Substitutions in a nanobody against bacterial flavodoxin

The target, flavodoxin: MKIGLFYGTTSAATEEVANLIQENLESCEVELFDIYKEPLEKISEFENIIIGCPTWDIGLLQEDWRSKFDELDSIDFSNKKVAYFGCGDQHVYSGTFLDALGTLEEKITAKGGSTIGLWPVDGYSFDYSKAQKDDKFVGLGIDNDNEPELTEERVEAWCKQIESEFA

The starting nanobody, numbered sequentially rather than by an antibody scheme: QVQLVESGGGLVQPGGSLRLSCAASGFTIEDSPMTWVRQAPGKGPEWIAVIFSDGYTERTDSTKGRFTISRDNAKNTLYLQMTSLKPEDTALYYCAKPDDGSSFLSYPYRGPGTQVTVSS

Structure prediction before any mutation:
């Protein structure tokens, strides 16, 4: 199974999670794209997509995603399954936890994308998230500031889930 | 080594103005988004504004447009122009270099802060 993983990173933390996801999807051919270095139109080459974006401060998109956000309008996501992940701080930024995932998912779904990899909000402590739909986030939330010990097991469980959902 | 040092705080009367400065070293300020955050006594951090590498800015609605972020790339310095200051603006003001989803107050990517006190 061929998967394109597209991520934006400022301090490499999101890149490190992207590498961990690739390692946990060993039976898949996962190709990593740092959207700073690579054009977004590469998304058109894949039917199975993973999107990585940290939520920064008050719910902002990471800078590379912000600058390329409008380029998503020219991509047809019909017939594409899209999974989302991102870093955030559920305590300090509890009112905007993982908002970047909600922003990207909303845009991509409007272009025809099918969201997979919904992840339970159970086990997180936050006030509000644009990424929350009922009892699930639209993607995997990683909190290396408050819960770094949970990152590996969350990624492992999520990867098993999305591998099944891509199939 | 990344280092940020804020200055320009002080005691000012309501309605007054201040310009905060943040001298950056160890990196080129133009190549990174930069932010201002404040923390009043006994309160959590409150984000104020960000300037992105391309010069685009965003700011919090809570200051009602009274604060403007800018930079001087030649001096490697970030600024916050504050006008129409109110007692509720009394806080320790920090500049920070953002990180992926991390709290910037807990990392060395922020300065020690400069105190702004608005009192008659």
């Amino acid at each position: 199974m061929k998967i394109g993983l597209f991520y934006g990173t400022t301090s490499a933390a999101t890149e490190e999670v992207a590498n961990l996801i690739q390692e946990n999807l060993e039976s898949c051919e996962v190709e990593l794209f740092d959207i700073y270095k690579e054009p977004l139109e590469k998304i058109s080459e894949f039917e199975n997509i993973i999107i990585g974006c940290p939520t920064w401060d008050i719910g902002l998109l990471q800078e590379d995603w912000r600058s390329k956000f409008d380029e998503l309008d020219s991509i047809d996501f019909s017939n594409k399954k899209v999974a989302y992940f991102g870093c955030g701080d559920q305590h300090v930024y509890s009112g905007t936890f993982l908002d970047a995932l909600g922003t990207l998912e909303e845009k991509i779904t409007a272009k025809g994308g099918s969201t997979i990899g919904l992840w339970p909000v159970d086990g997180y402590s936050f006030d509000y998230s644009k990424a929350q739909k009922d009892d699930k986030f639209v993607g995997l939330g990683i909190d290396n500031d408050n819960e770094p010990e949970l990152t590996e097991e969350r990624v492992e469980a999520w990867c098993k889930q999305i591998e099944s959902e891509f199939a | 080594q990344v280092q940020l040092v804020e200055s320009g705080g002080g005691l000012v009367q309501p309605g007054g103005s201040l310009r905060l400065s943040c001298a950056a070293s160890g990196f080129t300020i133009e190549d990174s988004p930069m932010t201002w955050v404040r923390q009043a006594p006994g309160k959590g951090p409150e984000w104020i504004a960000v300037i992105f590498s391309d010069g685009y800015t965003e700011r919090t609605d809570s200051t009602k447009g009274r604060f403007t972020i800018s930079r001087d790339n030649a001096k490697n310095t970030l600024y916050l122009q504050m006008t129409s200051l109110k007692p509720e603006d009394t806080a320790l003001y920090y500049c920070a270099k953002p990180d992926d989803g991390s709290s910037f107050l807990s990392y060395p990517y922020r300065g020690p802060g400069t105190q702004v006190t608005v009192s008659s």

All structures and outcomes here are computed, not measured, with each effect judged by comparing predicted interfaces.

1. What do D100S and S102R do in the binder's CDR3? Prediction: The mutant underperforms the starting baseline in silico. Binder Asp100 originally hydrogen-bonds to target Thr9, Thr10 and Thr14, and binder Ser102 to target Asp145. With both replaced, the model finds no reliable placement, and neither substitution can be blamed alone.

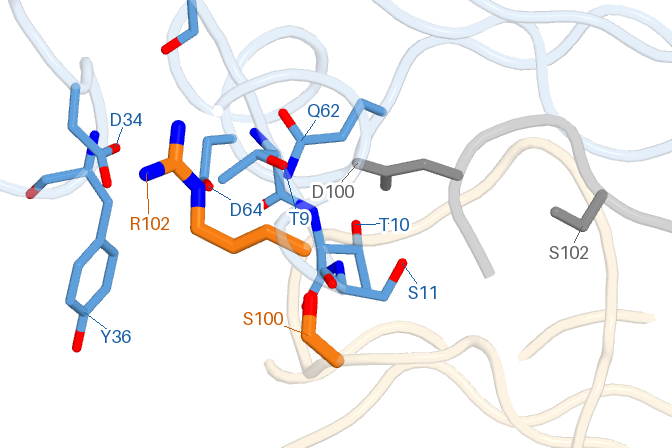
D100S and S102R overlaid on the baseline pose near target Thr10 and Asp64, with old side chains gray, new ones orange and target residues blue. Throughout, dashed lines are the polar contacts of just the one model drawn; the text goes by what most predictions agree on, which may be fewer bonds.

2. How does the CDR3 pair D100G and F104L fare? Prediction: Binding is less likely, by the model, and the pose is uncertain. Binder Phe104 only grazes target Asp57 and Tyr93, so the lost aspartate is the more plausible cause.

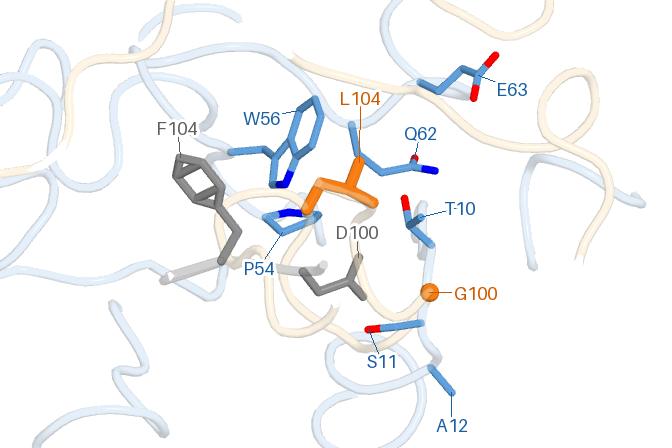
D100G and F104L overlaid on the baseline pose near target Ser11, Pro54 and Trp56.

3. What about D100G alone? Prediction: It too underperforms in silico, with no dependable pose. Glycine has no side chain to accept hydrogen bonds from the target's hydroxyl and backbone groups between Thr9 and Thr14, which probably explains the loss.

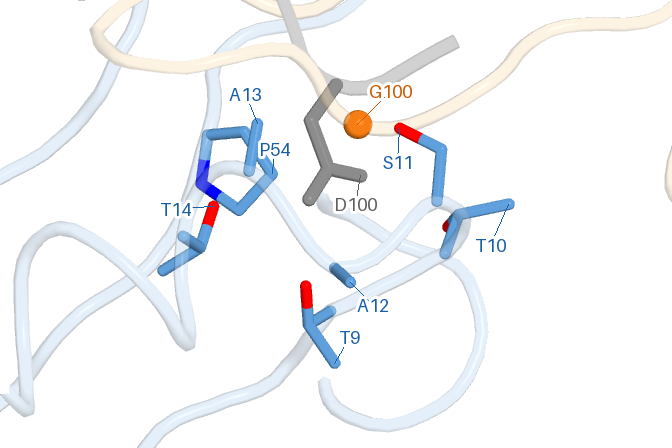
D100G overlaid on the baseline pose beside target Thr9 through Thr14.

4. What follows from P33A in CDR1 with F52Y in CDR2? Prediction: This mutant outperforms the baseline in silico, and both substitutions carry forward. Binder Ala33 keeps proline's contact with target Trp56 and gains a backbone hydrogen bond to target Glu63, perhaps because alanine has the amide hydrogen that proline lacks. Binder Tyr52 rests against target Glu63 and Arg66 as phenylalanine does. Either change could be responsible.

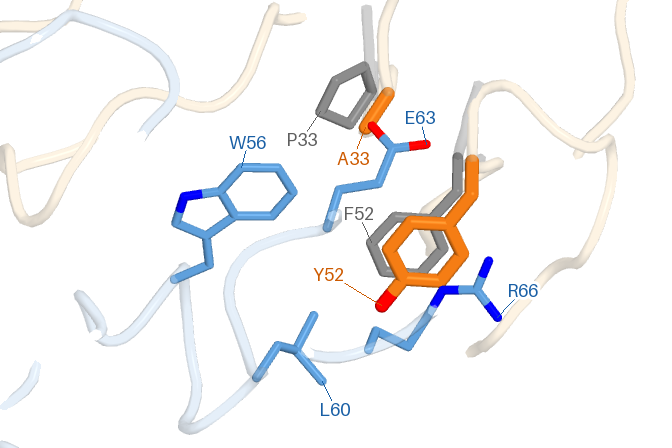
P33A and F52Y with target Trp56, Glu63 and Arg66.

5. How does D100S affect this baseline? Prediction: It makes binding far less likely, by the model, and leaves the pose unresolved. Serine can hydrogen-bond, but it is shorter than aspartate and uncharged, so it probably cannot engage target Thr9, Thr10, Ser11 and Thr14 together.

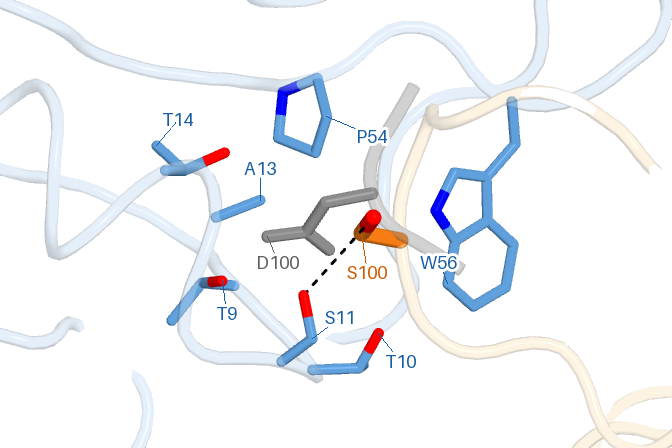
D100S with target Thr9, Thr10, Ser11 and Thr14.

6. What happens with S103G in CDR3? Prediction: The mutant underperforms in silico. Binder Ser103 lies against target Asp89 and Val92, its backbone bonding to target Asp145. Glycine retains only glancing contacts, and binder Asp100 loses a bond to the backbone of target Ser11. Reduced packing and a more flexible loop may both contribute.

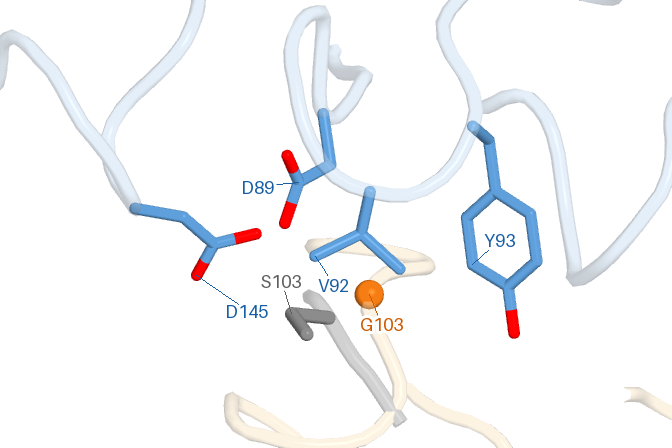
S103G with target Asp89, Val92, Tyr93 and Asp145.

7. And the neighboring S102D? Prediction: By the model, it is less likely to bind. In this baseline, binder Ser102 only brushes target Tyr93 and Asp145. The mutant cannot be placed reliably, but repulsion between the new carboxylate and target Asp145 is a reasonable guess.

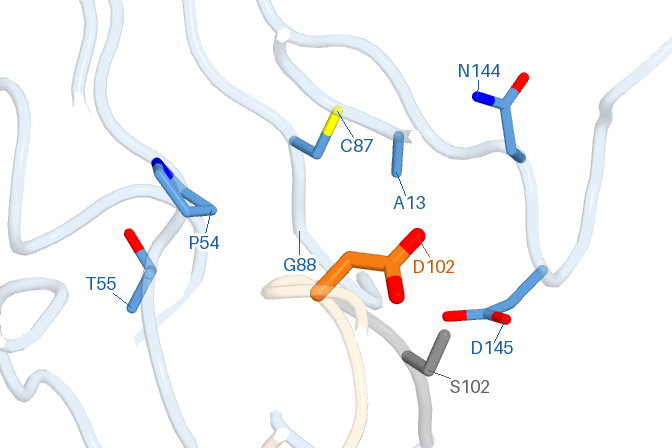
S102D with target Gly88, Asn144 and Asp145.

8. What comes of E58R in CDR2 with Y107V in CDR3? Prediction: The pair underperforms heavily in silico, with no trustworthy pose. Binder Glu58 scarcely reaches target Leu60 and Arg66, while binder Tyr107 hydrogen-bonds to target Asp57. Valine cannot supply that bond, and arginine may repel target Arg66, but the effects are not separated.

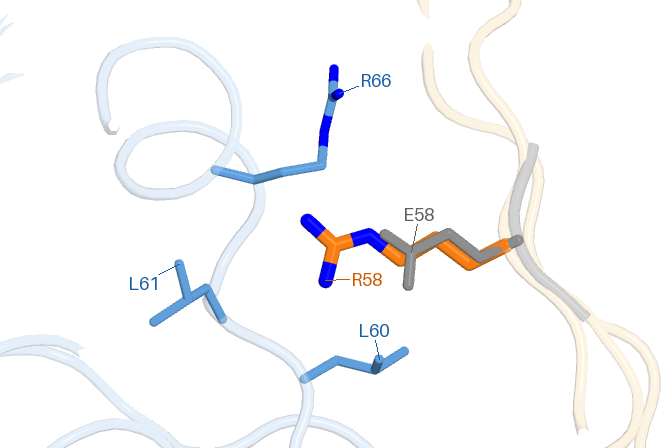
E58R overlaid on the baseline pose near target Leu60, Leu61 and Arg66.

9. How do A33I and D100K compare with the baseline? Prediction: The mutant is far less likely to bind, by the model, and its placement is uncertain. Lysine brings a long, positive side chain to the target's Thr9 to Thr14 segment, which seems to prefer an anion. Isoleucine may also crowd target Trp56, where alanine fits.

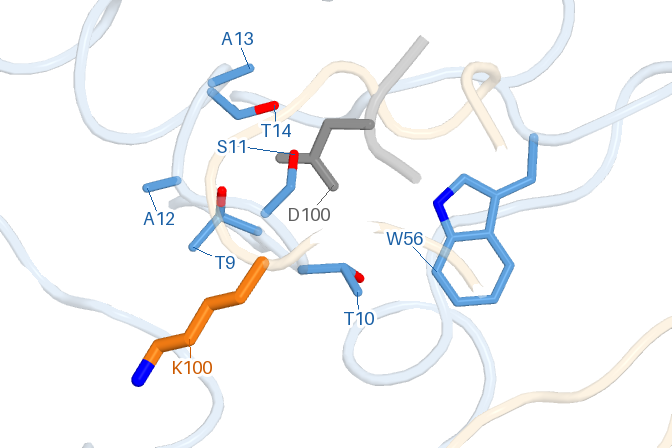
D100K overlaid on the baseline pose beside target Thr9 through Thr14.

10. What is the effect of D100E with Y107R? Prediction: In silico, it underperforms by a wide margin and yields no clear pose. Glutamate keeps the charge but may be too long for the pocket around target Thr9. Binder Tyr107, which bonds to target Asp57, is replaced too, so length is not tested alone.

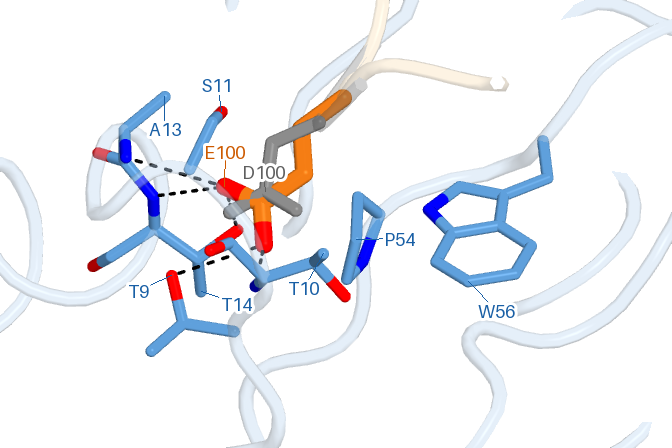
D100E with target Thr9, Ser11, Thr14 and Pro54.

11. What do T35E in CDR1 and S53R in CDR2 bring? Prediction: Together they outperform the baseline in silico, and both are kept. Where binder Ser53 hydrogen-bonds to target Glu63, arginine keeps the backbone bond, forms salt bridges with target Glu63 and Asp64, and leans on target Tyr36. Binder Glu35 puts a like charge near target Asp57, which threonine hardly contacts, and binder Ala33 loses its bond to target Glu63. Arginine looks the likelier contributor, though this pair cannot establish that.

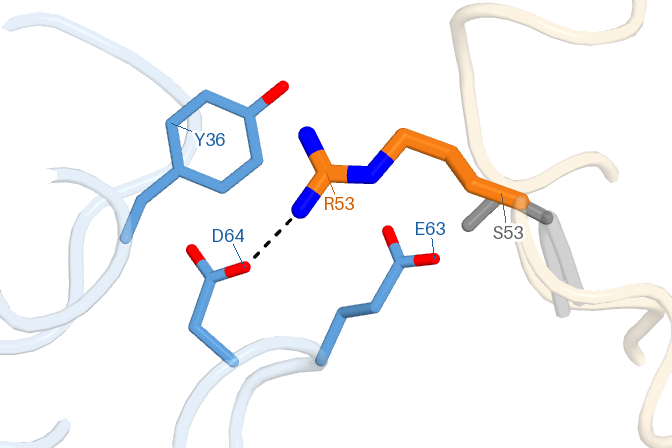
S53R with target Tyr36, Glu63 and Asp64.

12. Where do D54S and D100T leave the design? Prediction: It becomes much less likely to bind, by the model, with no settled pose. Binder Asp54 in CDR2 forms a salt bridge with target Arg66, and binder Asp100 holds the target's Thr9 to Thr14 segment. Losing either carboxylate could be costly.

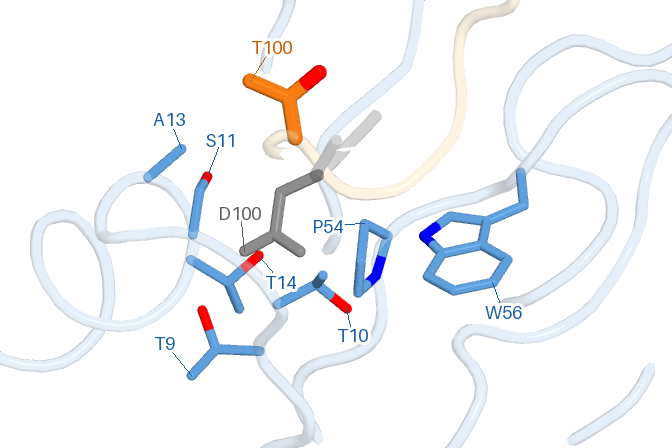
D100T overlaid on the baseline pose near target Thr9, Ser11 and Thr14.

13. What does D99I do in CDR3? Prediction: It strongly outperforms in silico and joins the baseline. Binder Asp99 hydrogen-bonds to target Ser11, whereas isoleucine merely skims target Ser11 and Ala13. Among other shifts, binder Ser106 gains contact with target Asp145 and binder Tyr107 loses its bond to target Asp57. The contacts do not explain so large a gain; shedding negative charge near an acidic target may help.

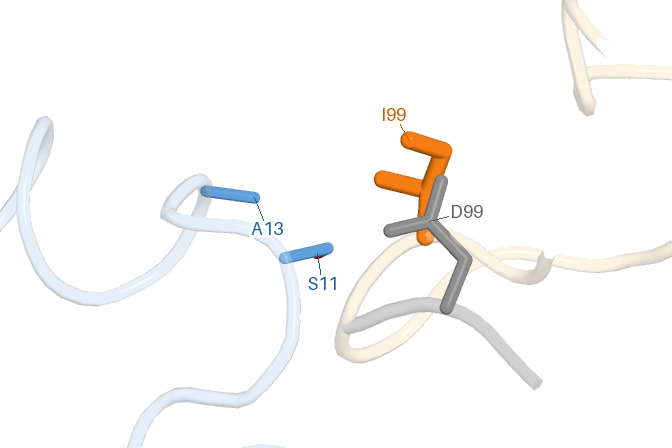
D99I with target Ser11 and Ala13.

14. What if Y52F and R53S restore the original CDR2? Prediction: The mutant is about as likely to bind, by the model, and the baseline stays. Either ring at binder position 52 meets target Trp56 and Glu63. Binder Ser53 hydrogen-bonds to target Glu63 in place of arginine's salt bridges, while binder Ser103 gains a bond to target Asp145, which may offset the loss.

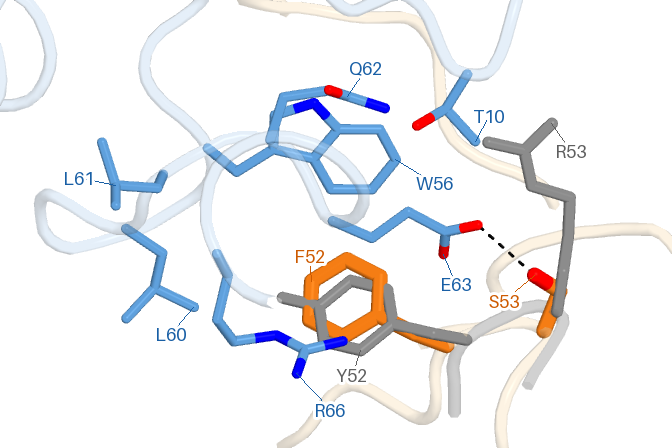
Y52F and R53S with target Thr10, Trp56, Glu63 and Arg66.

15. How does R53M fare alongside P98I in CDR3? Prediction: This mutant greatly underperforms in silico and has no reliable placement. Methionine cannot form salt bridges with target Glu63 and Asp64. Replacing binder Pro98, which sits against target Trp56, may also reshape the loop.

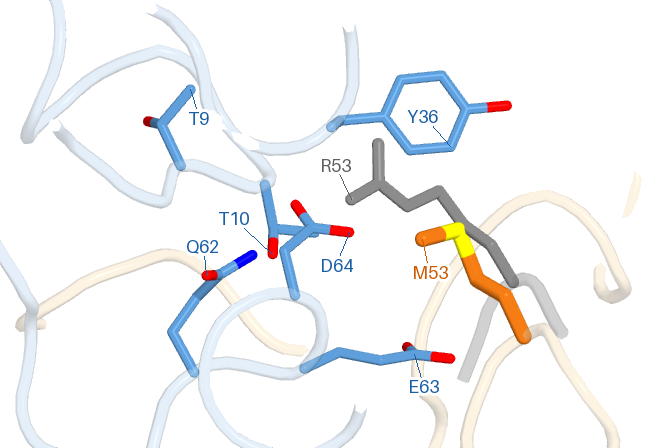
R53M with target Tyr36, Glu63 and Asp64.

16. And R53S by itself? Prediction: Binding is far less likely, by the model. Serine still hydrogen-bonds to target Glu63 but gives up the salt bridges and the packing against target Thr10 and Tyr36. The same substitution is tolerated alongside Y52F, so arginine's value appears to depend on its neighbor, for reasons the contacts leave unclear.

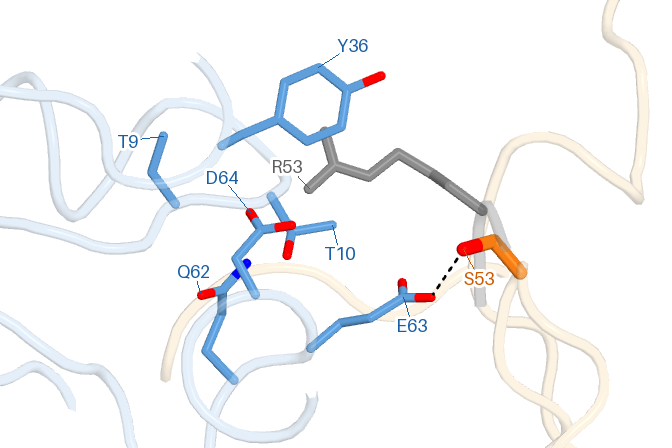
R53S with target Thr10, Tyr36, Glu63 and Asp64.

17. What results from D100V? Prediction: The mutant underperforms sharply in silico, and its pose is undetermined. Valine's nonpolar side chain cannot take over aspartate's hydrogen bonds to target Thr9, Ser11 and Thr14, and would probably leave those groups without partners.

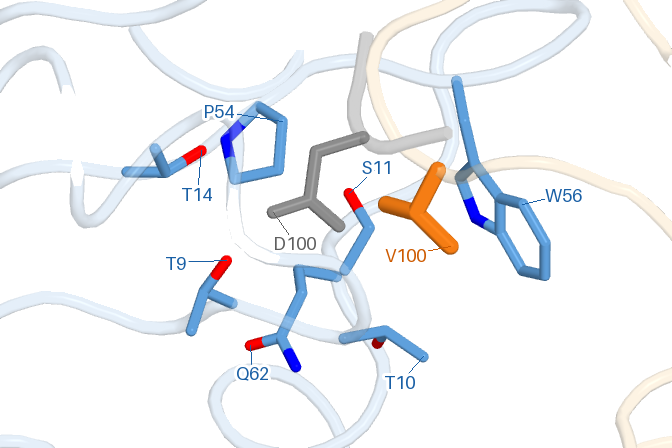
D100V with target Thr9, Ser11, Thr14 and Pro54.

18. How does D100G behave on the present baseline? Prediction: By the model, it is much less likely to bind. Glycine makes only faint contact with target Ser11, Ala13, Pro54 and Trp56, and aspartate's hydrogen bonds vanish. Binder Gly101 also loses its backbone bond to target Asp89, and binder Ser106 its contact with target Asp145, suggesting that the aspartate positions the surrounding loop.

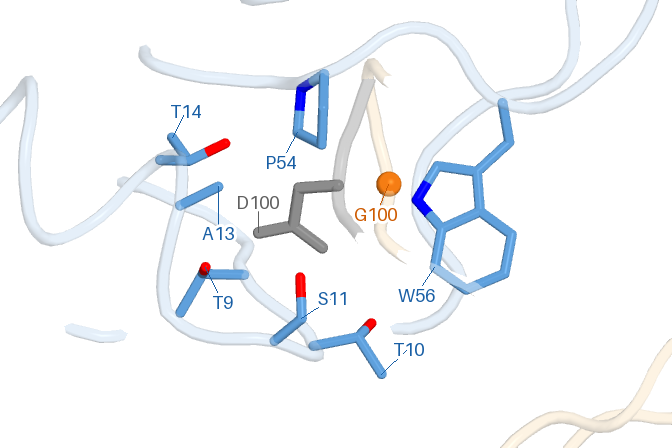
D100G with target Ser11, Ala13, Pro54 and Trp56.

The best design overall is mutant 13, carrying P33A, T35E, F52Y, S53R and D99I. It far outperforms the starting nanobody in silico, and its interface is predicted with confidence.

Its sequence: QVQLVESGGGLVQPGGSLRLSCAASGFTIEDSAMEWVRQAPGKGPEWIAVIYRDGYTERTDSTKGRFTISRDNAKNTLYLQMTSLKPEDTALYYCAKPIDGSSFLSYPYRGPGTQVTVSS

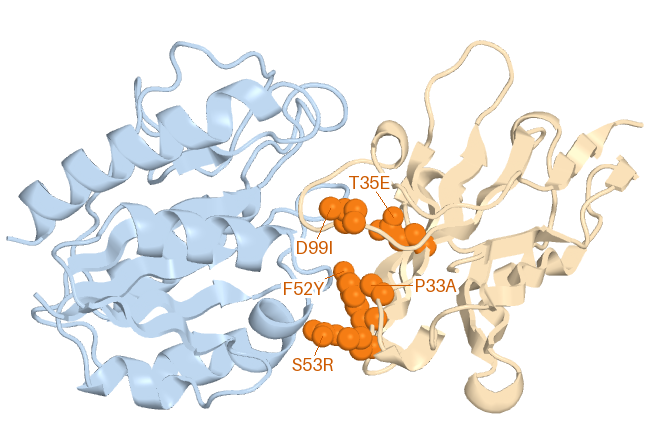
The final complex, with the target pale blue, the binder pale orange and side chains that differ from the start as orange spheres.

What does this target want from a binder? Above all, the predictions favor aspartate at binder position 100, a short carboxylate among the hydroxyl and backbone groups of target Thr9 to Thr14. Glycine, serine and valine each underperform alone, as do lysine, glutamate and threonine in pairs. Nearby, they favor isoleucine over aspartate at binder position 99, and small polar serines at 102 and 103, facing target Asp145 and Asp89.

On the other side of the modelled interface, binder Ala33, Pro98 and an aromatic ring at 52 meet target Trp56. Opposite charges pair binder Arg53 with target Glu63 and Asp64, and binder Asp54 with target Arg66. The binder's framework Trp47 contacts target Asp57, Ile58 and Leu60, though it is never varied, and binder Glu35 has no demonstrated benefit of its own.

For the binder, the predictions argue against replacing Asp100, placing aspartate at 99 or 102, trimming Ser103 to glycine, or giving up Arg53 while Tyr52 remains.